The target is a winged helix-turn-helix domain-containing protein from Oceanospirillaceae.

Target sequence: MKRFTKKEHIIVHLIQRGQISSWEAIASYRHTRLSTVIHELRRAGASIKTVDEPHLGGTHARYLVLDRDSVINTLTPPMRERIEFLMKSANDGTY

Starting minibinder: PTEEEVLKNPSKVMKLEKKIVKKEEDIALEEMKKNGLDEPLDDEQMDKIEEKAYPEVMAELIAQ

The two are predicted to dock like this:
């Protein structure tokens, strides 16, 4: 019954794409607290590198997953189950 | 500017993020006061707050 959170969508993005930027988190998921998600993953053991990307008019953070298993291993069993379901649901929308 | 034009400009997106986070903090404090400040809001509650804050801040930014 619980809807999927933006954090869960971002975790799926990281597992599937291996990276995400602050700009992408806002544009794709309307999530403005990406650094909090990254911080929580790092504290749990995820290997994620922060790169400042220069861009027109400034810089923004990009987070690179150095080891995909390190992200997956941070997930508790309930969270892993939800993440796996979300990834399956996203794929079901394609033919 | 349009919402799309704002989202394509990284400088404006960073300004948007800062303003949204500020608004979220204000709304979250009010929600916690209603609950007696006993427990922090969970991820689902914070997502709903972001969904409320985003259109308000975006409209302000576009109007400028």
């Amino acid at each position: 019954m619980k809807r999927f959170t933006k954090k869960e969508h971002i975790i799926v993005h990281l597992i599937q794409r291996g990276q995400i930027s602050s700009w992408e988190a806002i544009a794709s998921y309307r999530h403005t607290r990406l650094s909090t998600v990254i911080h929580e993953l790092r504290r749990a053991g995820a290997s994620i590198k922060t790169v400042d990307e220069p861009h027109l008019g400034g810089t923004h953070a990009r987070y690179l997953v150095l080891d995909r298993d390190s992200v997956i291993n941070t997930l508790t069993p309930p969270m892993r189950e939800r993440i796996e379901f979300l990834m399956k649901s996203a794929n079901d929308g394609t033919y | 500017p349009t919402e799309e034009e704002v989202l394509k400009n990284p400088s404006k997106v960073m300004k948007l993020e800062k303003k949204i986070v500020k608004k979220e903090e204000d709304i979250a404090l009010e929600e916690m006061k209603k609950n007696g400040l006993d427990e922090p809001l969970d991820d689902e509650q914070m997502d709903k707050i972001e969904e409320k804050a985003y259109p308000e801040v975006m409209a302000e930014l576009i109007a400028q």

All structures and binding effects described here are computed predictions, not experimental measurements.

The first candidate is D43→T, in binder helix 3, where the aspartate only grazes target T5 and K7. It is predicted to bind worse than the start. No reliable pose emerges, but losing a negative charge near that lysine may be the cost.

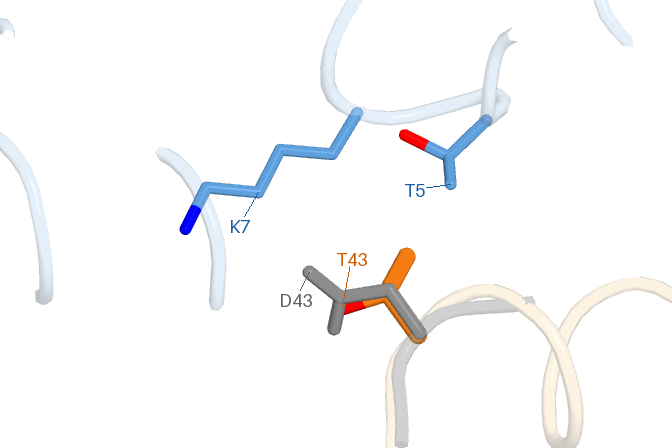
D43→T laid onto the earlier pose, with the old side chain gray, the new one orange, and target T5 and K7 blue. Only one of the repeated predictions is pictured each time, with dashes for its possible hydrogen bonds; the text counts only contacts that most of the models share.

Next comes I20→K + E51→Q. Binder I20, in helix 2, rests against target T32, while E51, in helix 3, forms a salt bridge with target R3. Predicted binding is worse, and the binder's placement is uncertain. Both mutations make the binder more positive against a basic surface, so either could be responsible.

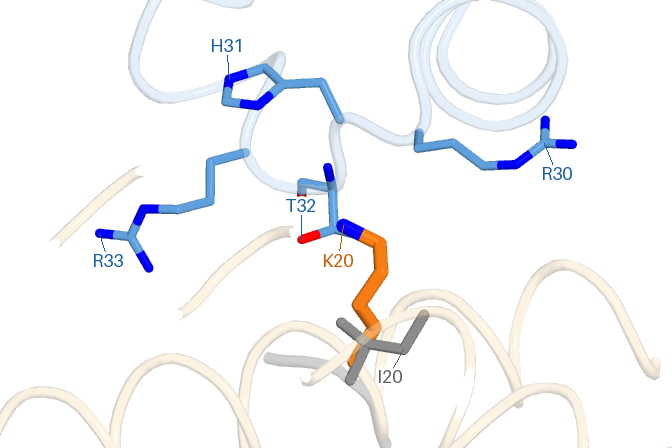
I20→K laid onto the earlier pose, with target R30, H31, T32 and R33.

E17→F replaces a helix 2 glutamate that lies against target I26 and T32. This candidate is predicted to bind worse. Its contacts cannot be assigned confidently; the ring may be too bulky here, or the lost charge may matter.

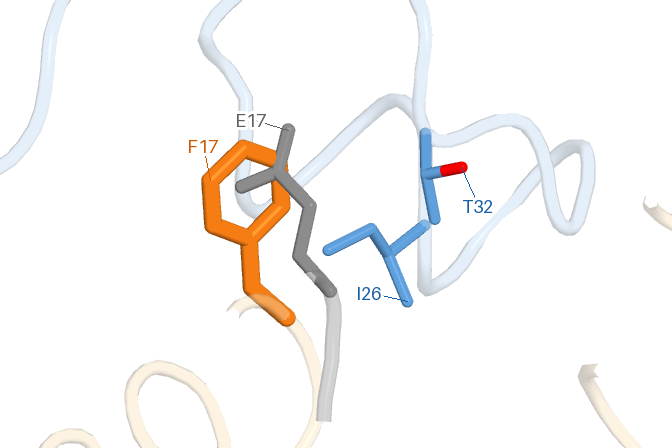
E17→F beside target I26 and T32.

T2→S alters a binder loop residue with no lasting target contact. Predicted binding is about the same, so the start remains the running best. The pose is uncertain, though little effect seems reasonable for a conservative change away from the interface.

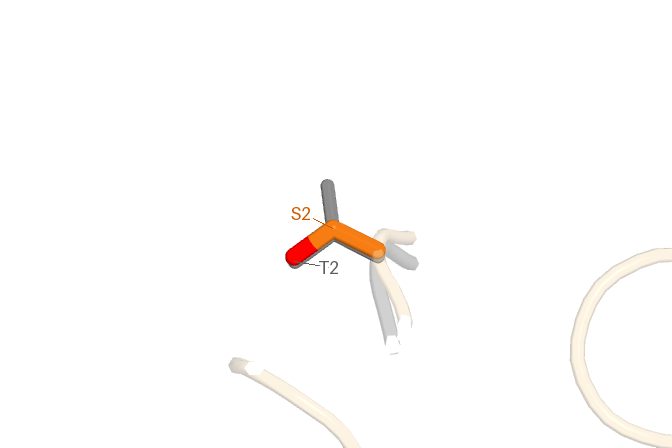
T2→S laid onto the earlier pose, with no target residue close enough to draw.

In helix 1, L7→P changes a residue whose backbone hydrogen-bonds to target W23. The candidate is expected to bind worse, and no dependable pose is found. Proline probably distorts the helix that positions this bond.

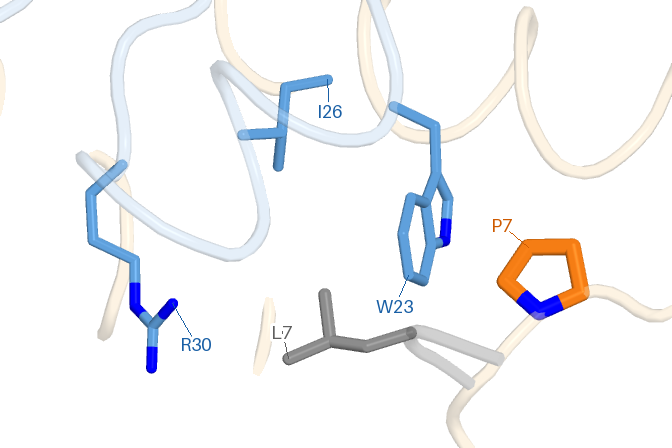
L7→P laid onto the earlier pose, with target W23, I26 and R30.

E44→Q + Y54→L changes helix 3, where E44 brushes target K2 and T5, and Y54 leans on target R30. Predicted binding hardly moves, and neither mutation is kept. Q44 hydrogen-bonds to the backbone of target R3 and touches T5, while L54 still meets target R30. Elsewhere, binder L7, S11 and M14 gain contacts as E17 and E50 lose some with target T32, so gains and losses may cancel.

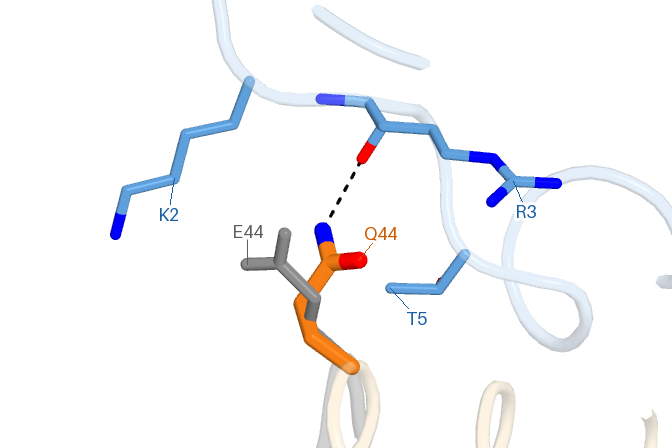
E44→Q with target K2, R3 and T5.

D43→Y puts an aromatic ring where the aspartate skims target T5 and K7. The prediction is for worse binding, without a trustworthy pose. Since small threonine and large tyrosine both fall short, the missing charge is a likelier explanation than size.

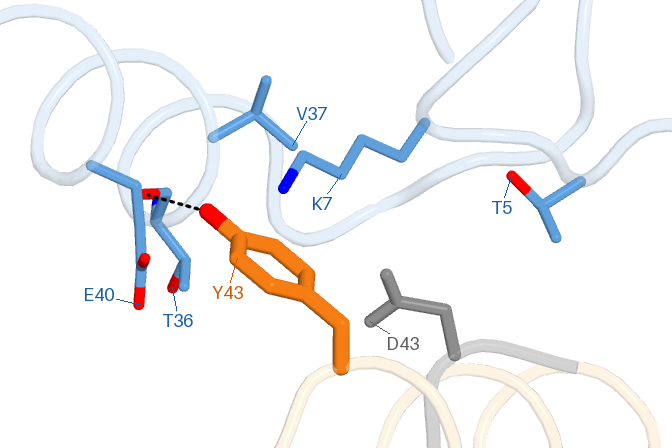
D43→Y with target T5, K7, T36, V37 and E40.

Y54→E swaps the tyrosine lying against target R30 for an acid. It is predicted to bind worse, and its placement is unresolved. Although glutamate could pair with arginine, this result and the tolerated leucine suggest that the position needs nonpolar surface against the arginine's side chain.

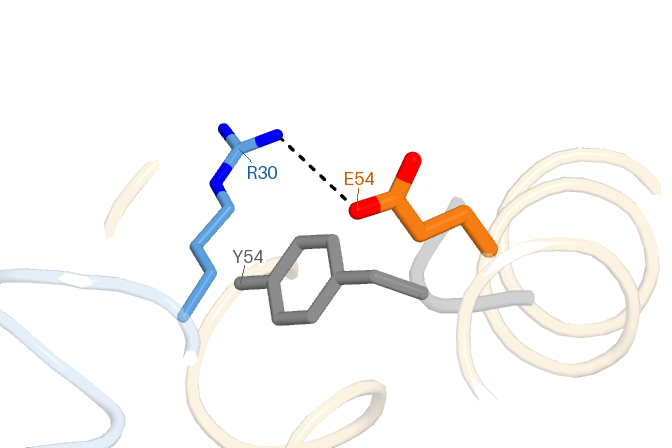
Y54→E beside target R30.

K48→E reverses a charge on helix 3, at a position with no steady target contact. This candidate is predicted to bind better and becomes the running best. E48 makes no steady contact either, but binder E51 leaves target R3 to lie against K6 and form a salt bridge with it. The benefit is plausibly electrostatic, as a more negative helix faces a patch rich in lysine and arginine.

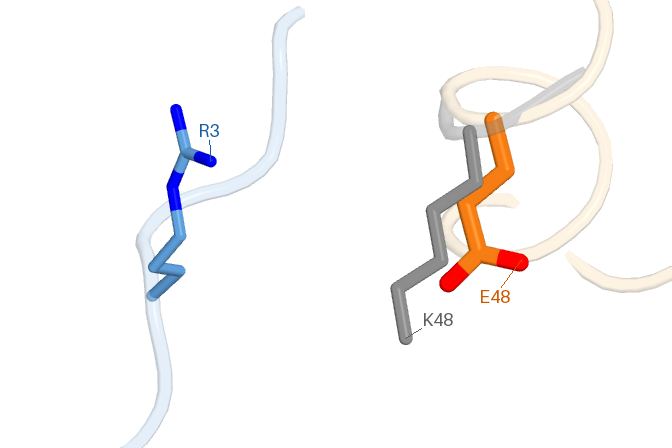
K48→E with target R3.

On that background, E17→Y replaces the glutamate resting on target I26 and T32. Modelled binding is worse, with no reliable pose. Tyrosine fares like phenylalanine despite its hydroxyl, again pointing to excess bulk or lost charge.

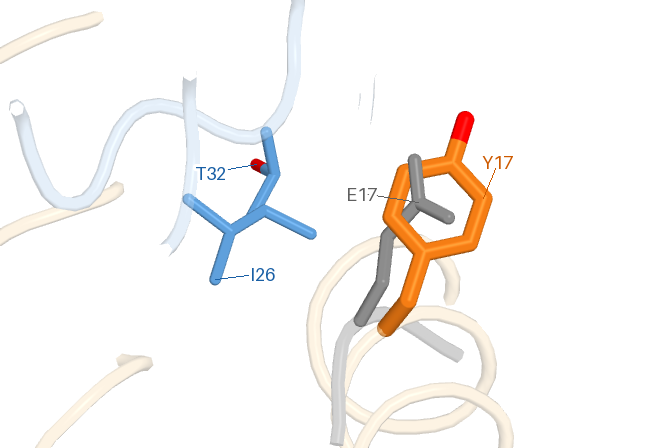
E17→Y beside target I26 and T32.

M46→H changes the helix 3 methionine that sits against target R33. Predicted binding is essentially unchanged, and methionine stays. Histidine touches the same arginine, apparently standing in adequately without adding anything.

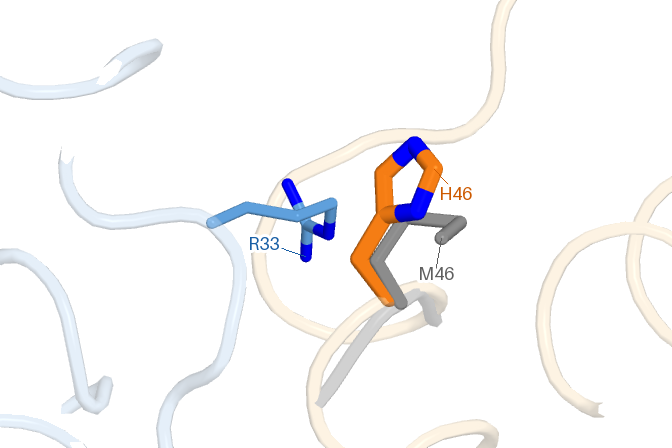
M46→H beside target R33.

E50→D shortens a helix 3 glutamate that forms salt bridges with target K6 and R33, hydrogen-bonds to H31 and T32 (including the T32 backbone), and lies against H31. The candidate is predicted to bind worse. No firm pose is available, but a side chain shorter by one carbon probably cannot reach all these partners.

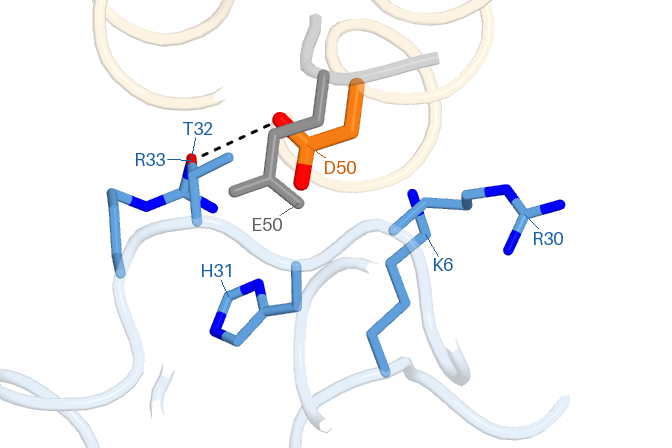
E50→D with target K6, R30, H31, T32 and R33.

E51→D applies the same shortening next door, where the glutamate rests on target K6 and forms salt bridges with K6 and R30. Predicted binding is far better, making this the running best. D51 keeps only the salt bridge to target K6. Binder S11, M14 and E24 gain packing against target L56, H55 and T32 respectively, while binder E50 loses its hydrogen bonds to target T32. The shorter acid may let the binder settle so that helix 2 fits more closely.

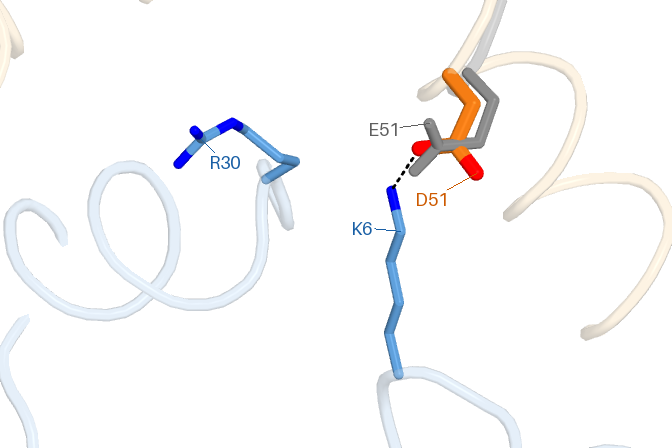
E51→D with target K6 and R30.

M46→Y places a large ring where methionine meets target R33. It is predicted to bind far worse. Tyrosine still touches that arginine, but the packing just gained by binder S11, M14 and E24 disappears, and earlier contacts of binder P10, E17 and E50 return. Given that the smaller histidine is tolerated, albeit before E51→D, tyrosine's bulk may push the binder out of its closer fit.

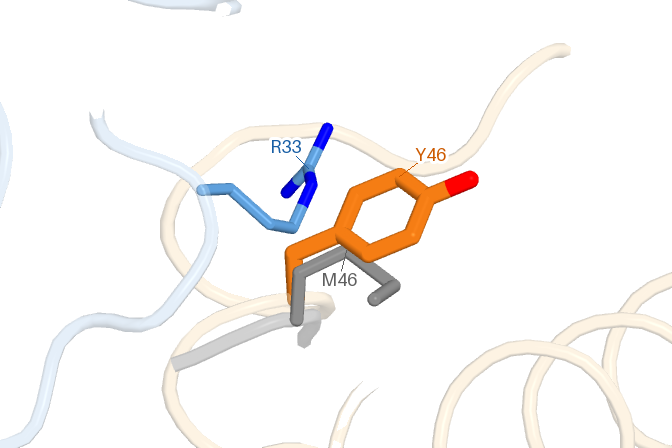
M46→Y beside target R33.

N9→Q + I49→V pairs a change in a binder loop, where N9 lightly touches target W23, with one in helix 3, where I49 has no steady target contact. The pair is predicted to bind better, and both mutations join the running best. Q9 still only grazes the tryptophan, V49 makes no steady contact, and binder S11 loses a hydrogen bond to the backbone of target L56. These contacts do not explain the gain, and neither mutation can be credited alone.

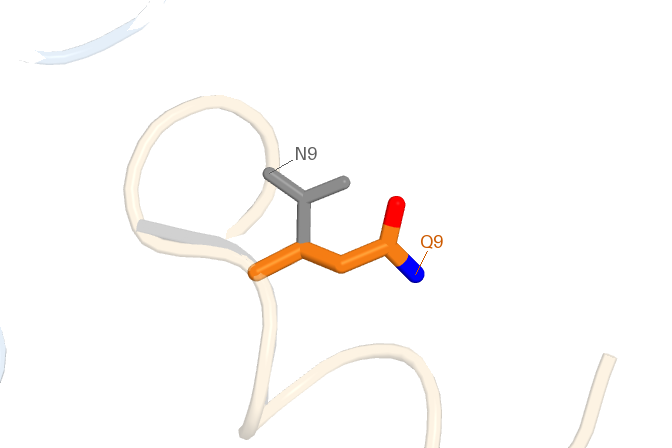
N9→Q, with no target residue close enough to draw.

V13→L enlarges a helix 2 side chain nestled against target W23 and I26. Far worse binding is predicted. Leucine retains only the tryptophan contact, while binder S11 loses its packing with target H55 and L56, and binder M14 loses target S22. The longer side chain seems to wedge this end of the helix away from the target.

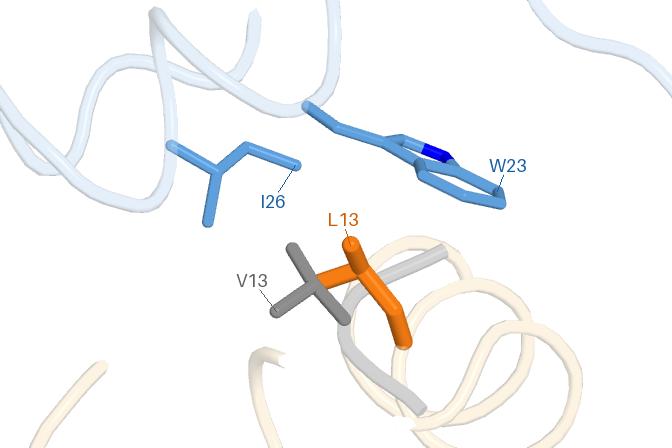
V13→L with target W23 and I26.

E17→H + Y54→W changes the glutamate touching target I26 and the tyrosine touching target R30. The candidate is predicted to bind far worse. Both new residues keep those partners; H17 also meets target T32 and hydrogen-bonds to its backbone, and W54 reaches target I26. Binder P10 replaces S11 against target H55, and binder D43 gains a salt bridge with target K7. The added contacts do not account for the drop. Histidine may share the drawback of the other rings at position 17, but its effect cannot be separated from tryptophan's.

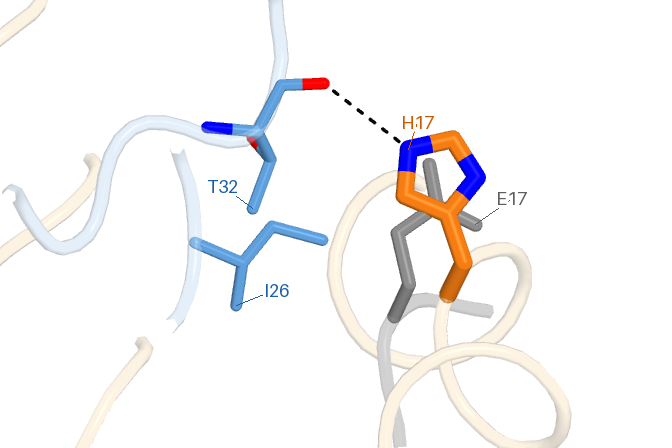
E17→H beside target I26 and T32.

The best design overall carries N9→Q + K48→E + I49→V + E51→D. It is predicted to bind far better than the start, with a confidently modelled interface.

Final sequence: PTEEEVLKQPSKVMKLEKKIVKKEEDIALEEMKKNGLDEPLDDEQMDEVEDKAYPEVMAELIAQ

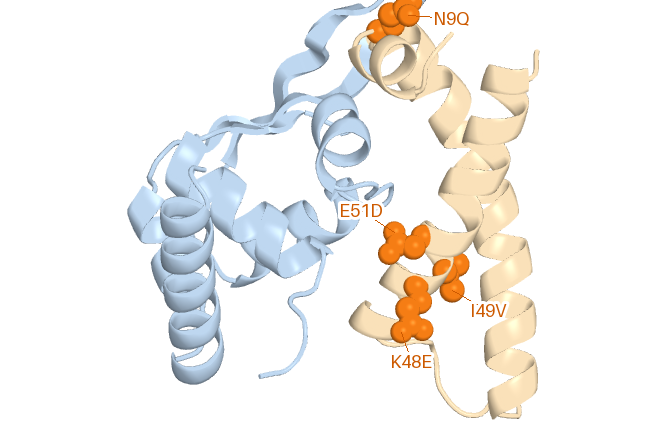
The final complex, with the target pale blue, the binder pale orange, and side chains that differ from the start as orange spheres.

Against this target, the predictions favor an acidic helix 3 facing the basic patch around target K6. Binder D47 hydrogen-bonds to that lysine's backbone, E50 and D51 pair with its charge, and E50 also engages target H31. Length matters, with glutamate preferred at 50 and aspartate at 51. Acids are also favored at binder positions 43 and 48, despite little direct contact.

The rest of the modelled interface depends largely on close packing. It favors a compact valine at binder position 13 against target W23 and I26, with L7, P10, S11 and M14 covering the surface around target W23, H55 and L56. Binder E17 meets target I26, I20 and E24 meet target T32, and E3 pairs with target R30. Methionine or histidine suits binder position 46 against target R33, and tyrosine, or possibly leucine, suits 54 against target R30.

The predictions argue against proline at binder position 7, leucine at 13, aromatic rings at 17, tyrosine at 46, glutamate at 54 and, more tentatively, added positive charge facing the target.